Mutating an antibody Fv against a bacterial DUF503 protein

The target is a bacterial DUF503 domain-containing protein, possibly one domain of it: MKVGLLRVALHVPASGSLKHKRRYLQSLKQRIRGKFNVSVAEVGSQDLWQRIDLGVAMVGGDAAYIDQVFTEVVKVIGRQADVDVLEEAREFL

The starting Fv, with heavy (HC) and light (LC) chains each numbered sequentially: VH: QVQLQQSGAELMKPGASVKISCKATGYTFTDYDMEWVKQRPGHGLEWIGEIDPEKDETHYNEKFKGKATFTADKSSNTAYMQLSSLTSEDSAVYYCARDDDEPHFSPDYWGQGTSVTVSS VL: DIKMTQSPSSMYASLGERVTITCKASQDILDVLNWFQQKPGKSPKTLIYRADNLMDGVPSRFSGSGSGQDYSLTISSLEYEDMGIYYCLQGIKSPETFGSGTKLEIK

Predicted structure:
């Protein structure tokens, strides 16, 4: 059994408020959950208007497969018009 | 029953100010945002902005900064929008609408509208 | 600002006909799209929220679909009470913006 952890830090320059950031985050999480069998949550920077720290977790039998899924998750995030990926980190347990 | 009751029609002179009220009943006023919308014939609907009555926080469409000012009175469950320096372009019907802030933007109940007419 | 392009601007349809109204966003709005109906002299009425969720009390002949930039409102069998103007609204990014409206008339 393998557990993968992905952390993605995002800059959201046009949000304007914590309310809009939260709405954007909830909608992005729903998009990711609709495409991939992963757990996703905000894991930091809840008080910052222009930053989202997103955590993604997946359990599986093959770390290489989990890593491929995380690559696709990052691609989905990177296609969003108003978001820049600042940091990306992966860990396998 | 959720209801949003707006103040009555206003006939105003150019340069004046007007304050429109939106009284909420049938729900906990501070649990929802209040949205404000402008409708002119031939111009469709325009979002003016919103107020979170719990935190007394406002957000304005840039077009309406300096024109519209939102307030809320928790003791009377009433939201207000003041329009300043009125011109003929401010002649419109103005709506308040309740918005379920979480998890998604979802205006669900609308006031009946307040007609503002600015004479030349 | 996110531009919402609504089609058609007006249409005529017969009772019982299937009607589709479309709304295109200038960018991905992550399904944060609402549909409203406005009858003459009345305030708007919310029909659909979050692209495909029907509001309580709205007849089941109404449905929403779409994702990303492209969204549709469908009336499966048109009734007389469905005449009016239909608007879409995105809520993902400030300022929230409406489509220009679709006037639906019965011939």
């Amino acid at each position: 059994m393998k557990v993968g952890l992905l952390r993605v830090a995002l800059h959201v320059p046009a949000s304007g408020s914590l309310k809009h950031k939260r709405r954007y985050l909830q909608s992005l999480k729903q998009r990711i959950r609709g495409k991939f069998n992963v757990s996703v949550a905000e894991v930091g920077s809840q008080d910052l208007w222009q930053r989202i720290d997103l955590g993604v977790a997946m359990v599986g039998g093959d770390a290489a497969y989990i890593d491929q899924v995380f690559t696709e998750v990052v691609k989905v995030i990177g296609r969003q018009a108003d978001v820049d990926v600042l940091e990306e980190a992966r860990e396998f347990l | 029953q959720v209801q949003l009751q707006q103040s009555g029609a206003e006939l105003m002179k150019p340069g004046a100010s007007v304050k429109i009220s939106c009284k909420a009943t049938g729900y906990t006023f501070t649990d929802y945002d209040m949205e404000w919308v402008k409708q002119r014939p031939g111009h469709g609907l325009e979002w003016i902005g919103e107020i979170d009555p719990e935190k007394d926080e406002t957000h304005y469409n840039e077009k309406f900064k300096g024109k519209a000012t939102f307030t809320a009175d928790k003791s009377s469950n009433t939201a207000y929008m003041q329009l300043s320096s009125l011109t003929s372009e401010d002649s419109a019907v103005y709506y308040c609408a309740r918005d379920d802030d979480e998890p998604h933007f979802s205006p669900d109940y609308w006031g009946q509208g307040t007609s503002v007419t600015v004479s030349s | 600002d996110i531009k919402m392009t609504q089609s058609p601007s007006s249409m005529y349809a017969s009772l019982g006909e299937r009607v589709t109204i479309t709304c295109k966003a200038s960018q991905d709005i992550l399904d944060v799209l609402n549909w409203f109906q406005q009858k003459p002299g009345k305030s708007p009425k919310t029909l659909i929220y979050r692209a495909d969720n029907l509001m309580d009390g709205v007849p089941s002949r109404f449905s929403g679909s779409g994702s990303g930039q492209d969204y549709s409102l469908t009336i499966s069998s048109l009734e007389y009470e469905d005449m009016g103007i239909y608007y879409c609204l995105q809520g993902i990014k400030s300022p929230e913006t409406f489509g220009s409206g679709t006037k639906l008339e019965i011939k």

All structures here are computed, and every effect on binding is a call based on how a prediction model scored the interface, with nothing measured.

The first mutant is LC L30K, and its predicted effect is strongly negative. In the starting design, L30 of CDR-L1 rests against the target's helical residues Y24, S27, L28 and R31. The mutant cannot be placed on the target with confidence, so it has no new contacts to inspect. A likely cause is that lysine brings a positive charge to a partly hydrophobic patch bordered by an arginine. The starting design remains the incumbent, the best design so far.

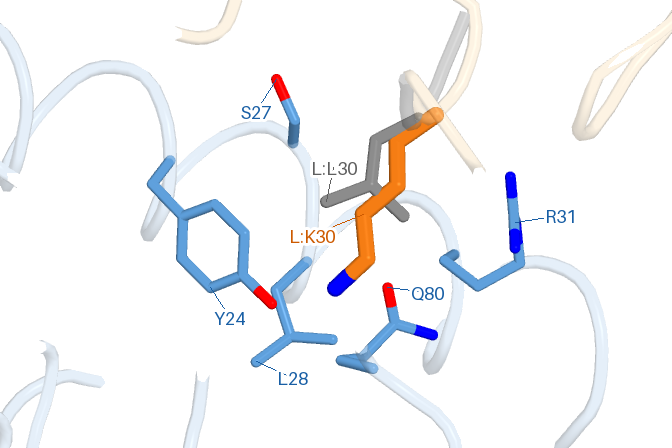
LC L30K overlaid on the earlier pose near target Y24, S27, L28 and R31, with the old side chain gray, the new one orange and target residues blue. In every panel, a dashed line is a polar contact in that particular model; the description keeps to bonds found in a majority of the models.

LC Q27R is predicted to be highly deleterious. Q27, also in CDR-L1, touches A81 and hydrogen-bonds to D82 in a target loop. Arginine might seem a natural partner for that aspartate, but the model finds no reliable binding arrangement. The longer, charged side chain may not fit where the amide did.

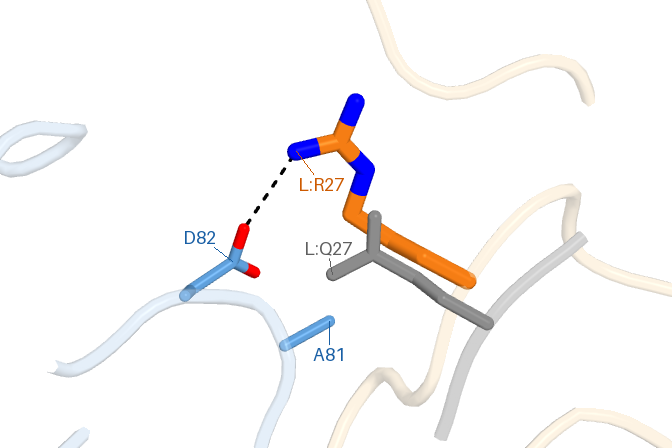
LC Q27R with target A81 and D82.

HC D101G is inferior to the incumbent by the score. D101 in CDR-H3 lies against target K19 and forms a salt bridge with it, as do HC D33, E35, E50 and D99. Glycine removes the side chain and leaves the mutant's placement uncertain. The lost charge pairing could be responsible, as could a more flexible loop.

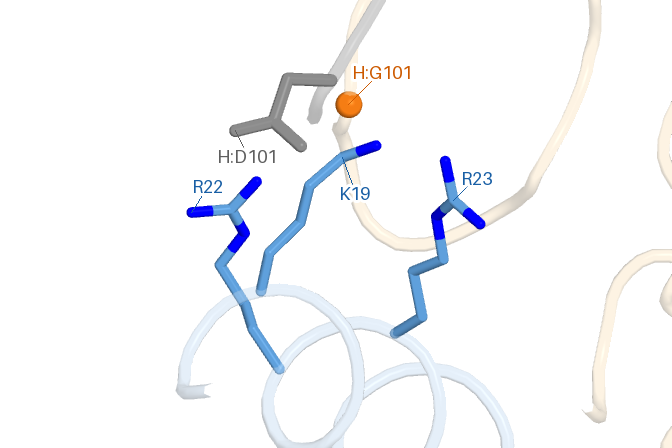
HC D101G with target K19, R22 and R23.

For LC Q27N, the predicted effect is negative. Asparagine keeps the amide that glutamine offers to target D82 but holds it one carbon closer to the backbone, and no dependable complex emerges. Taken with the arginine mutant, this suggests that the position needs glutamine's particular reach.

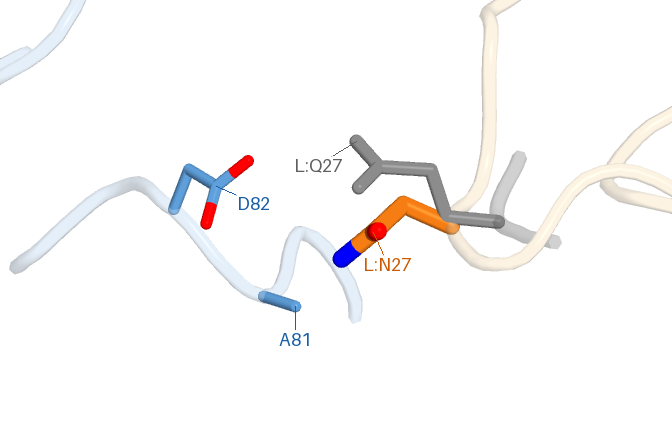
LC Q27N with target A81 and D82.

LC E96Q is predicted to be strongly beneficial. E96 in CDR-L3 hydrogen-bonds to target H20 and forms a salt bridge with R23. Glutamine, similar in shape but uncharged, gives up those interactions in this model and rests against H20. R23 meanwhile gains a salt bridge with HC D99 and a contact with LC I92. One reading is that removing a carboxylate from an acid-rich pocket lets the arginine settle among better partners, so a salt bridge need not be worth keeping. This mutant becomes the incumbent.

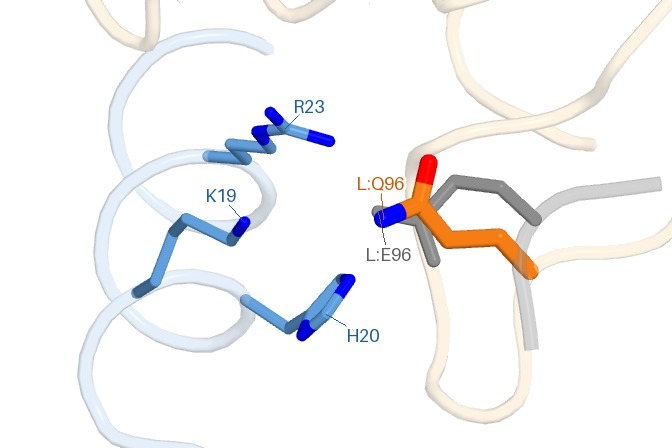
LC E96Q with target K19, H20 and R23.

The double mutant HC D99P + LC G91Q is far inferior by the score. In the incumbent, D99 of CDR-H3 pairs with both target K19 and R23, while the backbone of G91 in CDR-L3 hydrogen-bonds to R23. Proline removes a charge and constrains its loop, and glutamine adds bulk where there was no side chain. The model cannot settle on a complex, and the blame cannot be divided between the mutations.

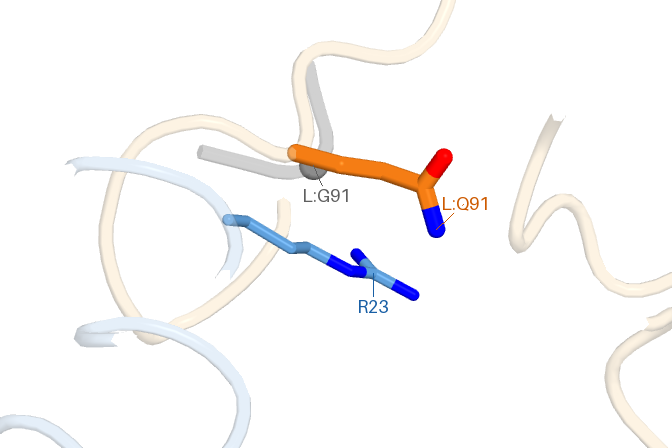
LC G91Q, from the double mutant, overlaid on the earlier pose near target R23.

HC D99Q is predicted to be deleterious. Where aspartate bridged target K19 and R23, glutamine only grazes R23. The surroundings of K19 shift too: HC E35 and E50 lose their salt bridges and D101 its close contact, while D52 gains a salt bridge and D33 moves against the lysine. The charge at HC 99 appears to help organize this cluster, and the acid-to-amide swap that helps at LC 96 does not transfer.

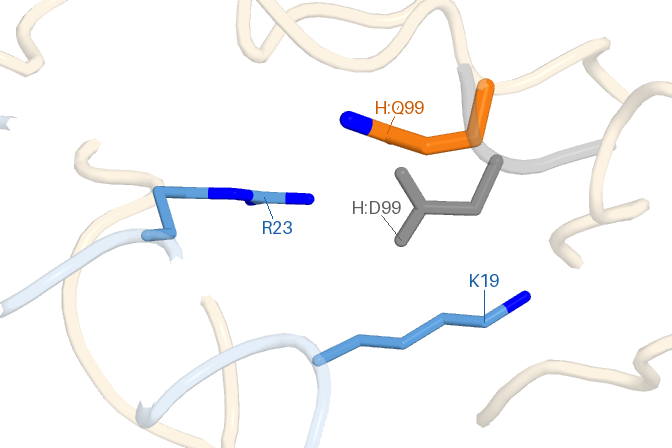
HC D99Q with target K19 and R23.

HC F105W is predicted to be neutral. F105 in CDR-H3 lies against target R23 and Q26, and tryptophan meets the same residues. There seems to be room for a larger ring but no reward for it. The incumbent keeps phenylalanine.

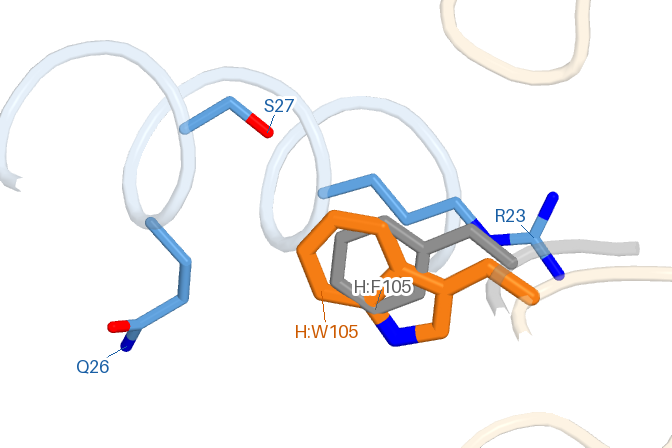
HC F105W with target R23, Q26 and S27.

With LC D31K, the predicted effect is strongly negative. D31 in CDR-L1 forms a salt bridge with target R31 in the starting design, though it only brushes that residue in the incumbent. The lysine mutant has no well-defined position on the target. Charges act at a distance, so repulsion from R31 could matter even where direct contact is slight.

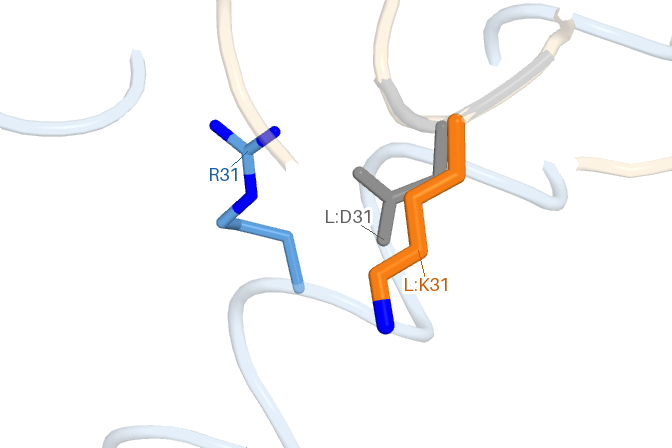
LC D31K overlaid on the earlier pose near target R31.

LC G91S is superior by the score. Serine keeps the backbone hydrogen bond that glycine makes to target R23, and its side chain adds no evident contact, so the contacts do not explain the gain. A small side chain may steady CDR-L3, but that is conjecture. The incumbent now carries LC E96Q + LC G91S.

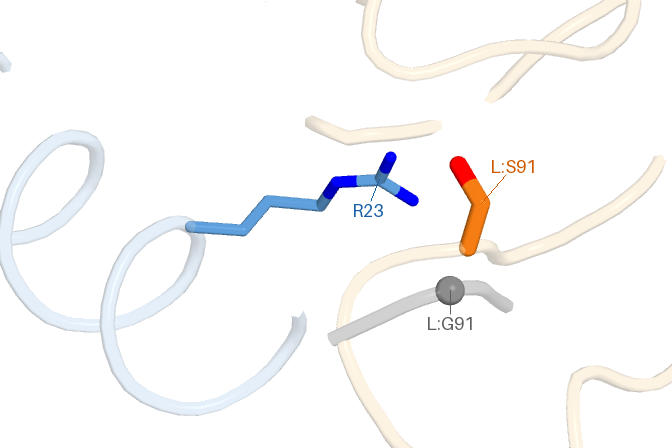
LC G91S with target R23.

For HC P103E + HC F105Y, both in CDR-H3, the predicted effect is positive. Position 103 has no consistent target contact as either proline or glutamate, and tyrosine lies against target R23 as phenylalanine did. Elsewhere, framework residue HC W47 comes into contact with H20, and LC Q96 loses a hydrogen bond it had been making to R23. Extra negative charge near a basic surface, a change in loop shape or the new hydroxyl could each contribute, and neither mutation can be credited alone. Both join the incumbent.

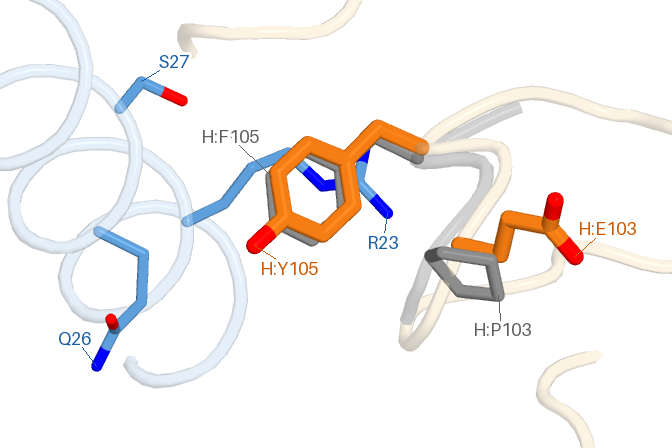
HC P103E + HC F105Y with target R23, Q26 and S27.

LC L30D is predicted to be strongly deleterious. Aspartate makes a salt bridge with target R31, a hydrogen bond to Q80 and a backbone hydrogen bond to S27, which it still touches. However, leucine's contacts with Y24 and L28 disappear, and the neighboring LC D28 and D31 lose their bonds to Q80 and R31, respectively. HC E50 gains contact with K19. The new acid seems to take partners from its neighbors while abandoning the hydrophobic patch.

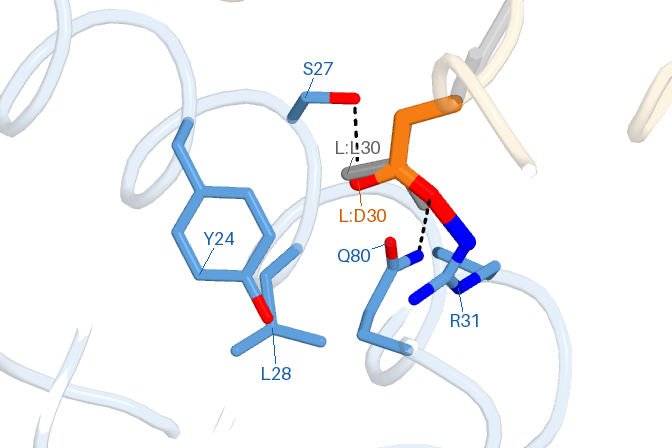
LC L30D with target Y24, S27, L28, R31 and Q80.

LC L30R + LC D31S has a large negative predicted effect. It replaces the leucine covering target Y24, S27, L28 and R31 with a positive residue and removes an acid that, in this incumbent, pairs with R31. No trustworthy complex is predicted. The result fits the earlier lysine mutants at these positions, although it does not show what serine alone would do.

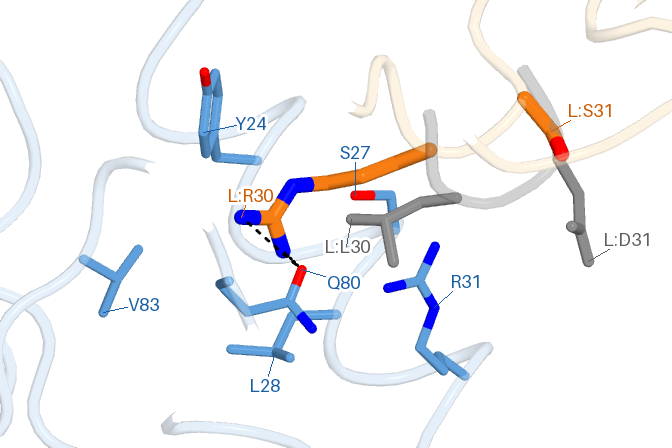
LC L30R + LC D31S with target Y24, S27, L28, R31 and Q80.

By the score, LC L30V is inferior. Valine stays hydrophobic and keeps contact with target Y24 and S27, but it no longer reaches L28 or R31. Contacts farther away also lapse: those of HC W47 and LC Q96 with H20, and that of HC H59 with G16. The shorter side chain probably underfills the patch and lets the Fv sit differently.

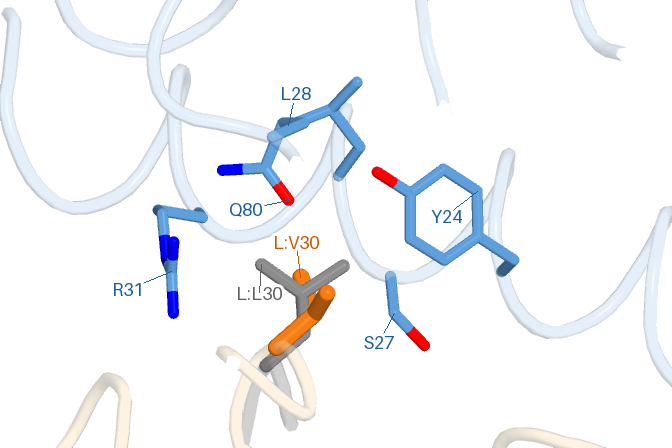
LC L30V with target Y24, S27, L28 and R31.

LC L30F is predicted to be highly deleterious. Phenylalanine touches target Y24, S27, L28 and R31, just as leucine does, and extends to Q80, while LC K93 loses its close packing against D82. These changes hardly account for so large a drop, though the rigid ring may push the light chain away from that target loop. Across the mutants at LC 30, both hydrophobicity and leucine's size and shape appear to matter, and leucine stays.

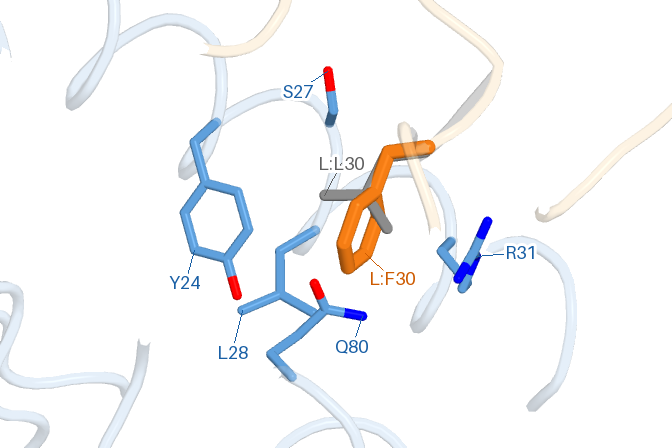
LC L30F with target Y24, S27, L28, R31 and Q80.

The predicted effect of LC S91D is neutral. Aspartate retains serine's backbone hydrogen bond to target R23, adds a salt bridge to it, and hydrogen-bonds to H20 through both backbone and side chain. HC D33 also gains contact with K19. In exchange, HC W47 and LC S94 lose their contacts with H20, and HC H59 loses G16. Gains and losses plausibly cancel, and the incumbent retains serine.

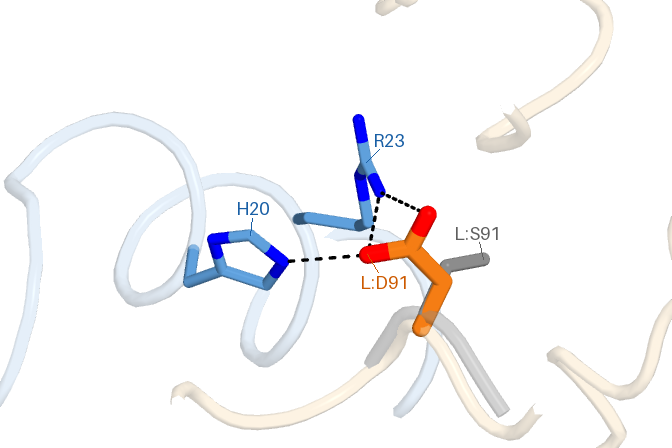
LC S91D with target H20 and R23.

HC D99K is far inferior by the score. It puts a positive charge where aspartate pairs with target K19 and R23, and the model no longer docks the Fv with confidence. Repulsion is the likely cause, consistent with the milder penalty when glutamine merely removes the charge.

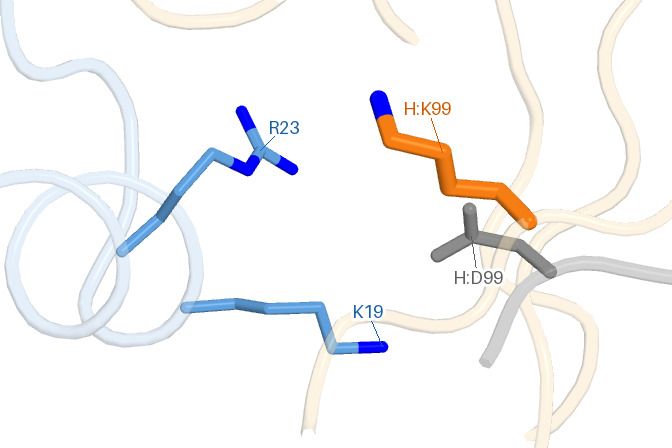
HC D99K with target K19 and R23.

The best design overall carries HC P103E + HC F105Y + LC G91S + LC E96Q. It is far superior to the starting design by the score, and its interface is predicted with confidence.

Its sequence is: VH: QVQLQQSGAELMKPGASVKISCKATGYTFTDYDMEWVKQRPGHGLEWIGEIDPEKDETHYNEKFKGKATFTADKSSNTAYMQLSSLTSEDSAVYYCARDDDEEHYSPDYWGQGTSVTVSS VL: DIKMTQSPSSMYASLGERVTITCKASQDILDVLNWFQQKPGKSPKTLIYRADNLMDGVPSRFSGSGSGQDYSLTISSLEYEDMGIYYCLQSIKSPQTFGSGTKLEIK

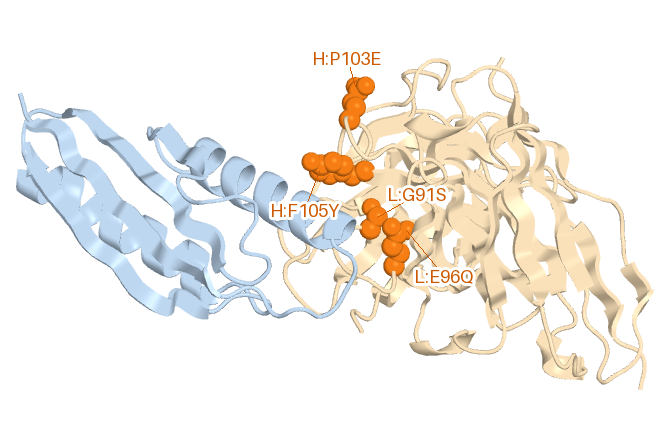
The whole final complex, with the target pale blue, the binder pale orange and the side chains that differ from the start as orange spheres.

Against this target, the predictions favor well-placed acids facing the basic helical surface. HC D33, E35, E50 and D99 surround target K19, HC D99 and D101 pair with R23, and LC D28 and D31 pair with R31. Acid is not favored everywhere, however. LC 96 does much better as neutral glutamine, which meets target H20 alongside LC S94 and HC W47, and aspartate at LC 91 offers no advantage over serine, whose backbone already holds R23.

The predictions also favor leucine at LC 30 against target Y24, S27, L28 and R31, with LC I92 beside Y24 and R23. At the target's loop, glutamine is preferred at LC 27, and both it and LC K93 engage D82. HC 105 accommodates each aromatic ring tried against R23, with tyrosine's benefit seen only together with HC P103E. The changes to avoid are positive charge at LC 30, LC 31 or HC 99, loss of the aspartate at HC 99 or HC 101, arginine or asparagine at LC 27, and a smaller, bulkier or charged replacement for LC L30, even one that makes new contacts.